Mutational analysis of a minibinder against a DUF3168 domain-containing protein

The target was a bacterial DUF3168 domain-containing protein with the sequence: MIEKGLLTLLKTTLTPTASSIYAQLLPQDSTFPAITFSKVSGPREYCHAGQMYAEPRMQIDCWAKGYLEAKTLAENVRVALSGYTGTFDSKKVMACFLVNETDIYDPDTQLHRVILDFRFAIEE

The starting minibinder, 64 residues long, had the sequence: QRHYEEPRTAAGMQRVVDEVERDAAENPDDRVLQNRLGASRQLLALYERTGDPIYLAIFDRVLN

Computed backbone of the complex, before any changes:
């Protein structure tokens, strides 16, 4: 599962910077700044020269009480992931690149949220 | 959104990267285009380093 590898990479690279890293949802007792991540869509599978690979898209949200704090966390995520190659849960990550970045203020939680959309190419 | 020609070689990829660079320079606040430029540069470097033609296919999908 790419979620396991992504969680491990984010924890390894961002633990001093992010207080918390969660799959899917922010818990109610979250400390900030925090990261959440989820799969945006099921991976598209491709064949190329007899090899199978998938291109999943992952949404990574950077949550903070201050705007610049959220942007700084998002920059740290971008630096860790853009151009990443390696291994996620025993699967080869062939490419990882940022597709989109969106800044949102959520008035219900009074949190700033920077949404990063990453596309991966993973050997199956 | 501009459709770019599908490259068959590293030289073809570089020509497309140059087109994306020009478009991004003309639209400095277009974050989607800036991200495409970054991705296209990374995919070209991966293709040049590995010779793996999968990067040609990913390149074309990212840009179009």
């Amino acid at each position: 599962m790419i979620e396991k590898g992504l969680l491990t990479l984010l924890k390894t690279t961002l633990t001093p910077t992010a207080s918390s890293i969660y799959a899917q949802l922010l818990p109610q007792d979250s400390t900030f700044p925090a990261i959440t991540f989820s799969k945006v869509s099921g991976p598209r599978e491709y064949c190329h020269a007899g090899q199978m690979y998938a291109e999943p898209r992952m949404q990574i949200d950077c949550w903070a009480k201050g705007y610049l704090e959220a942007k700084t966390l998002a920059e740290n995520v971008r630096v860790a992931l853009s151009g990443y190659t390696g291994t996620f849960d025993s699967k080869k990550v062939m490419a990882c690149f940022l597709v989109n970045e969106t800044d949102i203020y959520d008035p219900d939680t009074q949190l700033h949220r920077v949404i990063l959309d990453f596309r991966f190419a993973i050997e199956e | 959104q501009r459709h770019y020609e599908e490259p068959r070689t590293a030289a073809g990829m570089q020509r497309v990267v140059d087109e994306v660079e020009r478009d991004a320079a003309e639209n400095p606040d277009d974050r989607v285009l800036q991200n495409r430029l970054g991705a296209s540069r990374q995919l070209l470097a991966l293709y040049e380093r590995t010779g793996d033609p999968i990067y040609l296919a990913i390149f074309d999908r990212v840009l179009n």

All structures and effects on binding described here were computed predictions, not laboratory measurements.

(1) In simulations of the complex, the A39I+I54A+Y55M variant bound less favorably than the starting design, which remained the parent sequence. Binder A39 had rested on target F97, I54 on target H48, Y53 and M94, and Y55 had hydrogen-bonded to the target's M94 backbone. The variant could not be placed reliably, so its contacts were unknown.

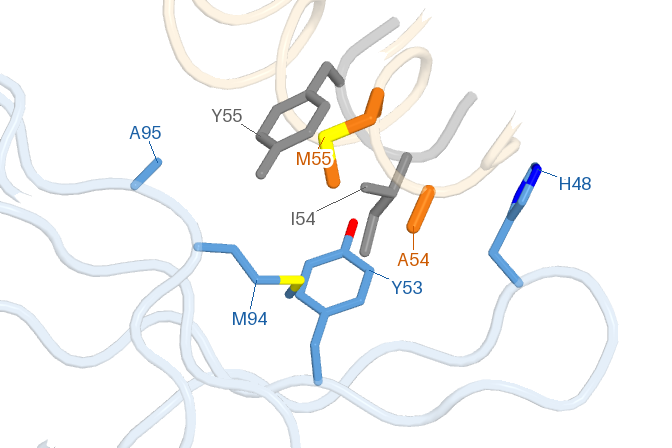
I54A and Y55M near target H48, Y53 and M94, with old side chains in gray, new ones in orange and target residues in blue. The close-ups each come from a single predicted structure, whose polar contacts are dashed; the text follows the consensus of the predictions, so the two can differ.

(2) The predicted verdict on N35R+Q42V+Y55Q was greatly reduced binding. The mutations replaced binder N35 and Y55, which had hydrogen-bonded to the target backbone at V99 and M94 respectively, and Q42, which had touched target S82. No dependable binding mode emerged, and no single mutation could be blamed.

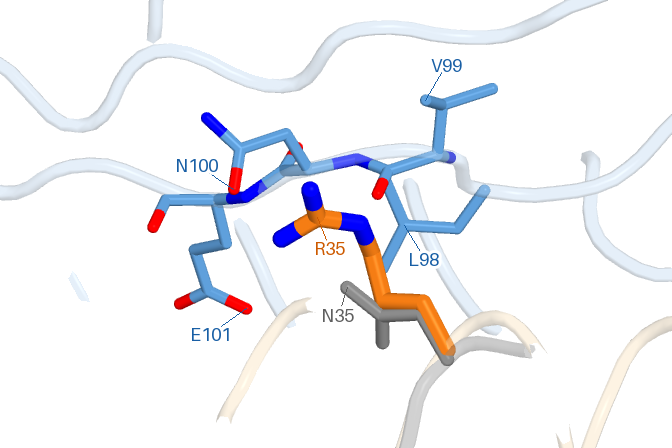
N35R overlaid on the parent pose, near target L98, V99, N100 and E101.

(3) With Q42F+R49K+I54V installed, the design was predicted to be an inferior binder. Binder R49 had only grazed target T85, so disturbed packing at Q42 or I54 seemed the likelier cause, although the modelled complex was too uncertain to confirm this.

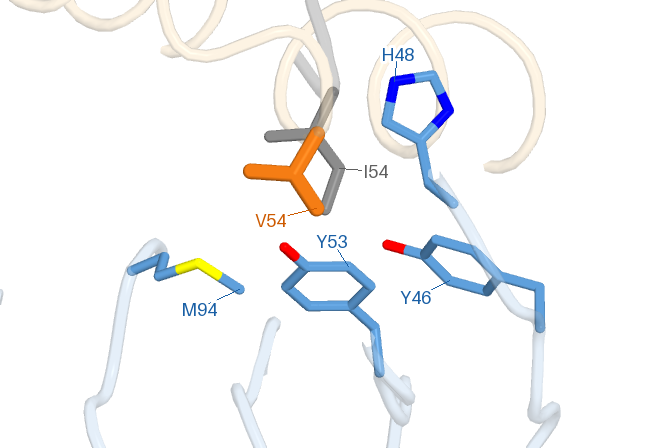
I54V beside target Y46, H48, Y53 and M94.

(4) Given R31D+Q42D+I54Q, the variant was expected to fall far short of the parent sequence. It reversed the charge of binder R31, which had hydrogen-bonded to the target's E101 backbone, added an acid where Q42 had met target S82, and made hydrophobic position 54 polar. Its placement was unresolved.

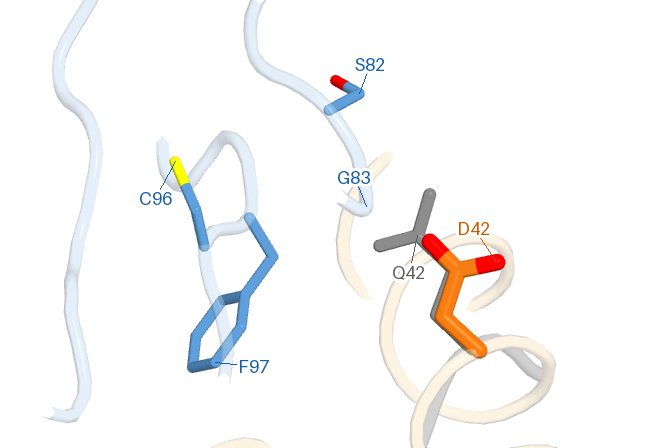
Q42D overlaid on the parent pose, near target S82, G83, C96 and F97.

(5) When the binder was modified by N35G+Q42M+R61S, its computed affinity fell sharply. Binder R61 had lain against target Y46, hydrogen-bonded to Y53 and formed a salt bridge with E55. Serine was probably too short to substitute, and glycine may have destabilized helix 2, but there was no trustworthy pose against which to check either idea.

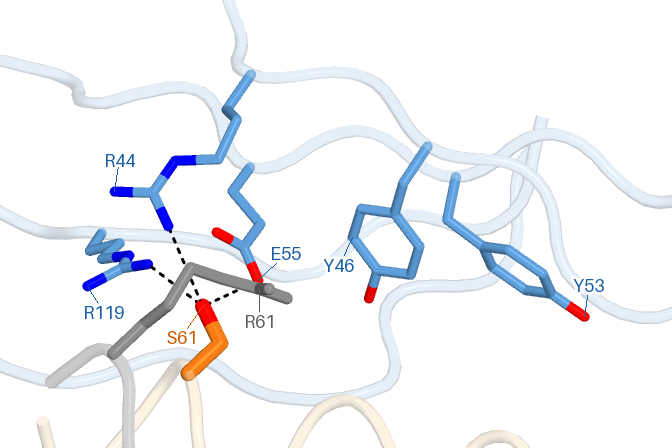
R61S beside target Y46, Y53, E55 and R119.

(6) With N35V+R49L+I58H, the binder was expected to bind much less tightly. Valine lacked the amide of binder N35, and histidine brought polarity where I58 had packed against target Y53 and F97. Either could have contributed, but the variant's orientation remained undefined.

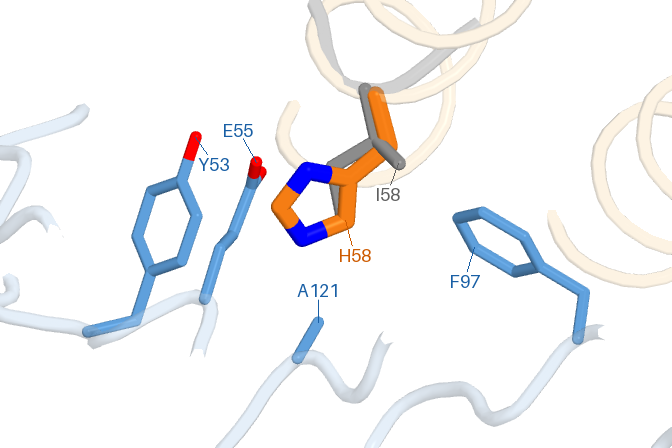
I58H overlaid on the parent pose, near target Y53, E55, F97 and A121.

(7) In simulations, the N35D variant bound far more favorably and became the parent sequence. Asparagine had hydrogen-bonded to the target's V99 backbone, whereas aspartate bonded to target S82 and the L98 backbone and lay against F97 and L98. The binder shifted, bringing its V32 onto target L98 and its R31 onto target R78, while hydrogen bonds to the target's E101 and M94 backbones were lost. A short hydrogen-bond acceptor apparently anchored helix 2 in a more favorable position.

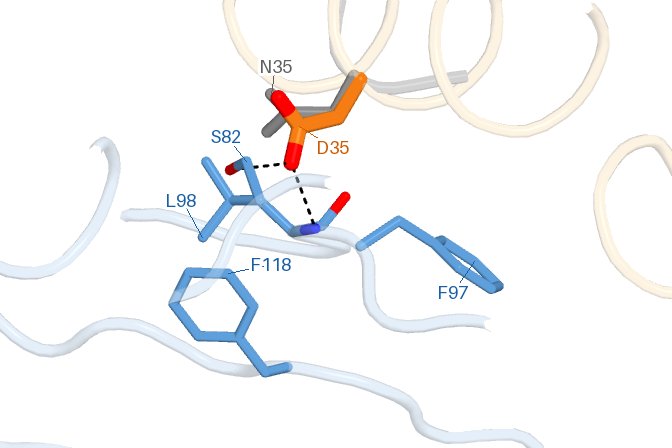
N35D with the old binder overlaid on the new pose, near target S82, F97 and L98.

(8) The computed verdict on R36K was essentially unchanged binding, and the mutation was not kept. Neither side chain made a persistent contact with the target, consistent with a neutral exchange of basic residues.

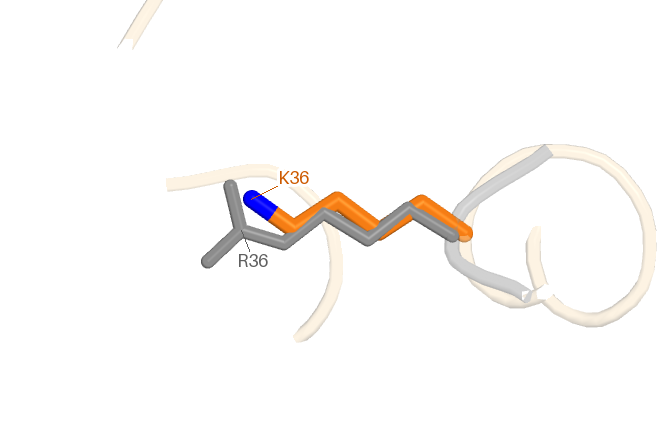
R36K, with no target residue close enough to be drawn.

(9) With Q42K installed, the design was predicted to be a poorer binder and was set aside. Lysine kept the hydrogen bond to the target's G83 backbone but leaned on target T85 instead of G83. Binder L43 gained contact with target A95, while binder Y55 lost its hydrogen bond to target K92, a loss that may have outweighed the gain.

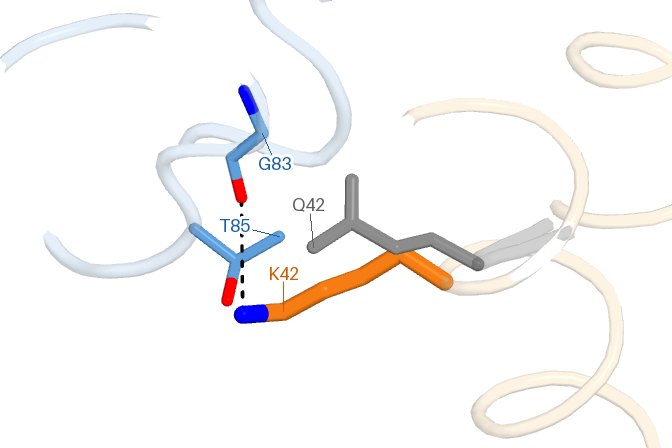
Q42K beside target G83 and T85.

(10) Given I58V, the variant was expected to roughly equal the parent sequence, which was retained. Like isoleucine, valine touched target Y53, M94 and A121, suggesting that a smaller branched side chain sufficed on this nonpolar patch. A new hydrogen bond from binder D52 to target Q51 brought no evident benefit.

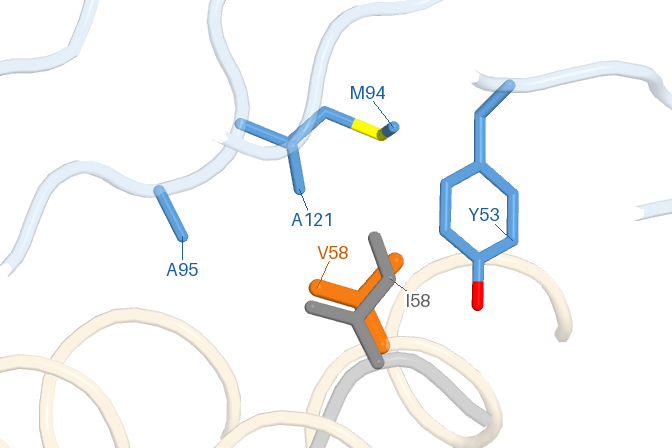
I58V beside target Y53, M94, A95 and A121.

(11) When the binder was modified by R31M, its predicted affinity fell. Methionine preserved the packing against target R78 and removed a close approach of positive charges, so the contacts did not explain the loss. Arginine was retained.

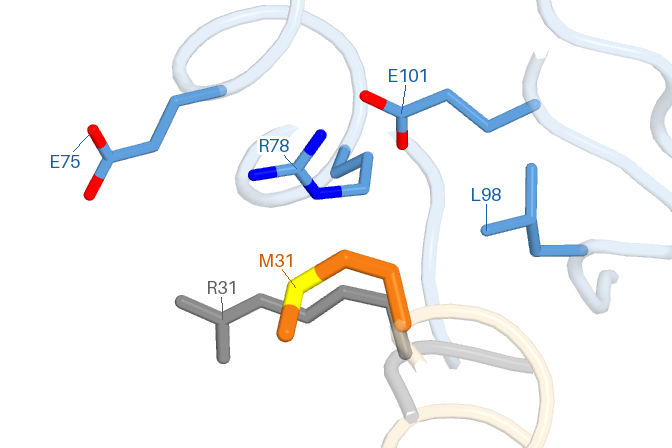
R31M beside target E75, R78, L98 and E101.

(12) With Q42I, the binder was expected to bind about as tightly, and glutamine stayed. Isoleucine still touched target G83 but could not hydrogen-bond to its backbone, implying that this bond was dispensable or that nonpolar contact compensated for it.

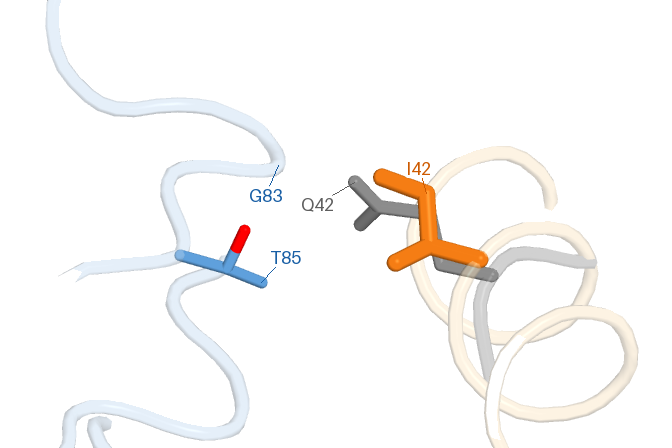
Q42I beside target G83 and T85.

(13) In simulations, the Q42R variant bound far less favorably than the parent sequence. Arginine reproduced glutamine's contacts with target G83, but the bond between binder Y55 and target K92 disappeared, as it had with Q42K. That shared loss offered a possible cause, though it did not explain why arginine fared worse.

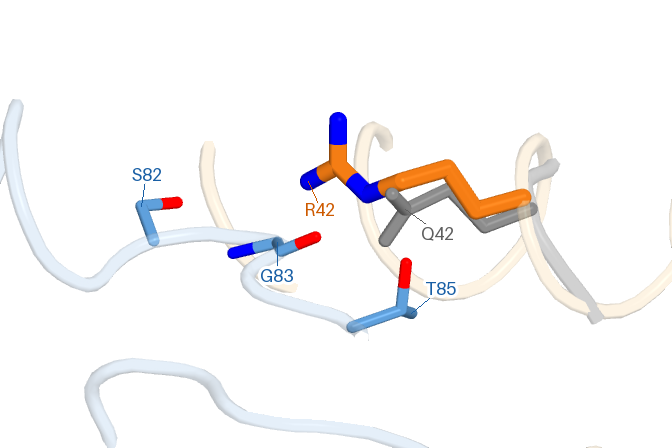
Q42R beside target S82, G83 and T85.

(14) The predicted verdict on I54S was reduced binding. Serine hydrogen-bonded to target Y53 and still touched M94, but no longer reached Q51. Binder I58 lost contact with target A121, and binder R61 its hydrogen bond to target Y46. Helix 3 probably sat less snugly, despite a new salt bridge between binder D52 and target K92.

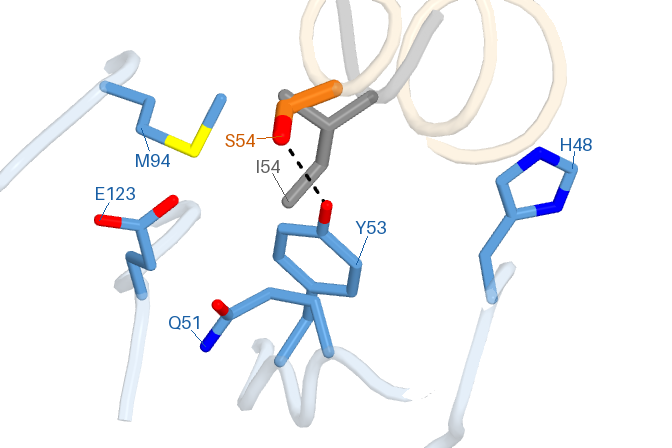
I54S beside target H48, Q51, Y53 and M94.

(15) With V32F+Q42F+V62E installed, the design was predicted to be a much weaker binder. Binder V32 had fitted against target L98, V99 and N100, Q42 against target G83, and V62 against target F97. Bulky rings, or a charge on a hydrophobic surface, may have disrupted this fit, but no credible arrangement was obtained.

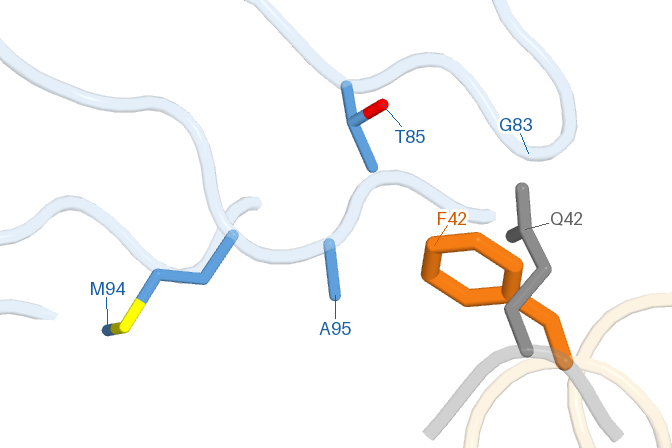
Q42F beside target G83, T85, M94 and A95.

(16) Given D35S+G38K+L46F, the variant was expected to surpass the parent sequence, and replaced it. Serine kept the hydrogen bonds to target S82 and the L98 backbone, suggesting that they required no negative charge. Where glycine had made no lasting contact, binder K38 lay against target S82 and G83 and bonded to the S82 backbone. Binder L46 had only brushed target M94, whereas F46 rested on target T85, and binder L43 now reached target A95. Broader packing along helix 2 plausibly helped, although no mutation was tested alone.

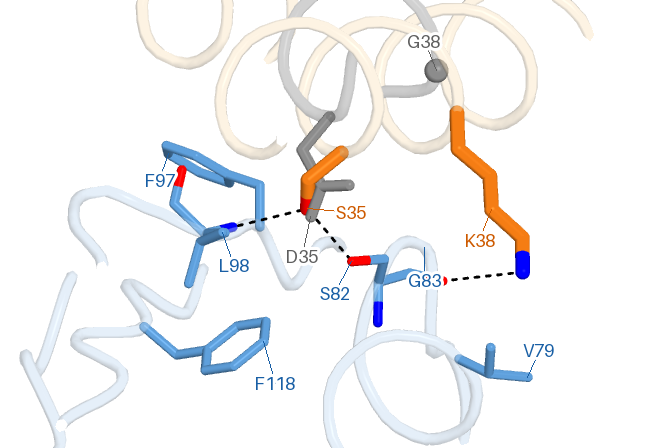
D35S and G38K beside target S82, G83, F97 and L98.

(17) When the binder was modified by I54K, its computed affinity held about steady, and the mutation was not adopted. Lysine preserved packing with target Y53 and M94, added H48, hydrogen-bonded to Q51 and formed a salt bridge with E123. Its long aliphatic stem presumably substituted for isoleucine as serine could not, with the cost of desolvating its charge perhaps offsetting the new bonds.

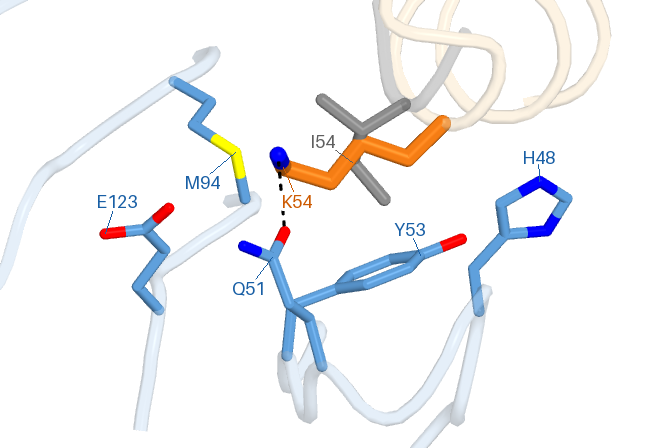
I54K beside target H48, Q51, Y53, M94 and E123.

(18) With Q42K, the binder was now expected to bind more tightly, and the mutation was kept. Glutamine had merely touched target G83 in this parent sequence, whereas lysine bonded to that residue's backbone and lay against target T85, although binder K38 lost its bond to target S82. Unlike in trial 9, the G83 bond was a gain and binder Y55 remained bonded to target K92, which may explain the opposite outcome.

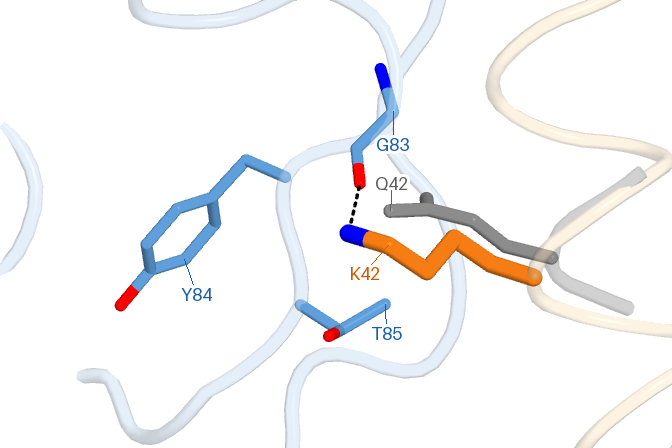
Q42K beside target G83, Y84 and T85.

The best design carried N35S+G38K+Q42K+L46F relative to the start and was predicted to bind far better, with a confidently modelled interface. Its sequence was: QRHYEEPRTAAGMQRVVDEVERDAAENPDDRVLQSRLKASRKLLAFYERTGDPIYLAIFDRVLN

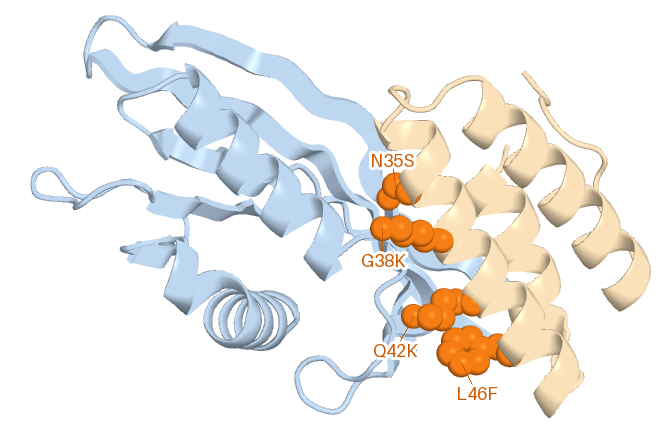
The final complex, with the target in pale blue, the binder in pale orange and side chains that differ from the start as orange spheres.

Overall, the predictions favored a short polar side chain, aspartate or serine, at binder position 35, hydrogen-bonded to target S82 and the L98 backbone. Further along helix 2, they favored binder K38, K42 and F46 covering the target's S82 to T85 loop, though lysine at 42 helped only after D35S+G38K+L46F. On helix 3, aliphatic bulk suited target Y53 and M94, supplied by isoleucine or lysine at binder position 54 and isoleucine or valine at 58. The best design also kept binder V32 on target L98, A39 and V62 on target F97, Y55 bonded to target K92 and R61 paired with target E55, although none of these was varied alone. The predictions argued against serine at binder position 54, methionine at 31 and arginine at 42, and against replacing several established contact residues at once.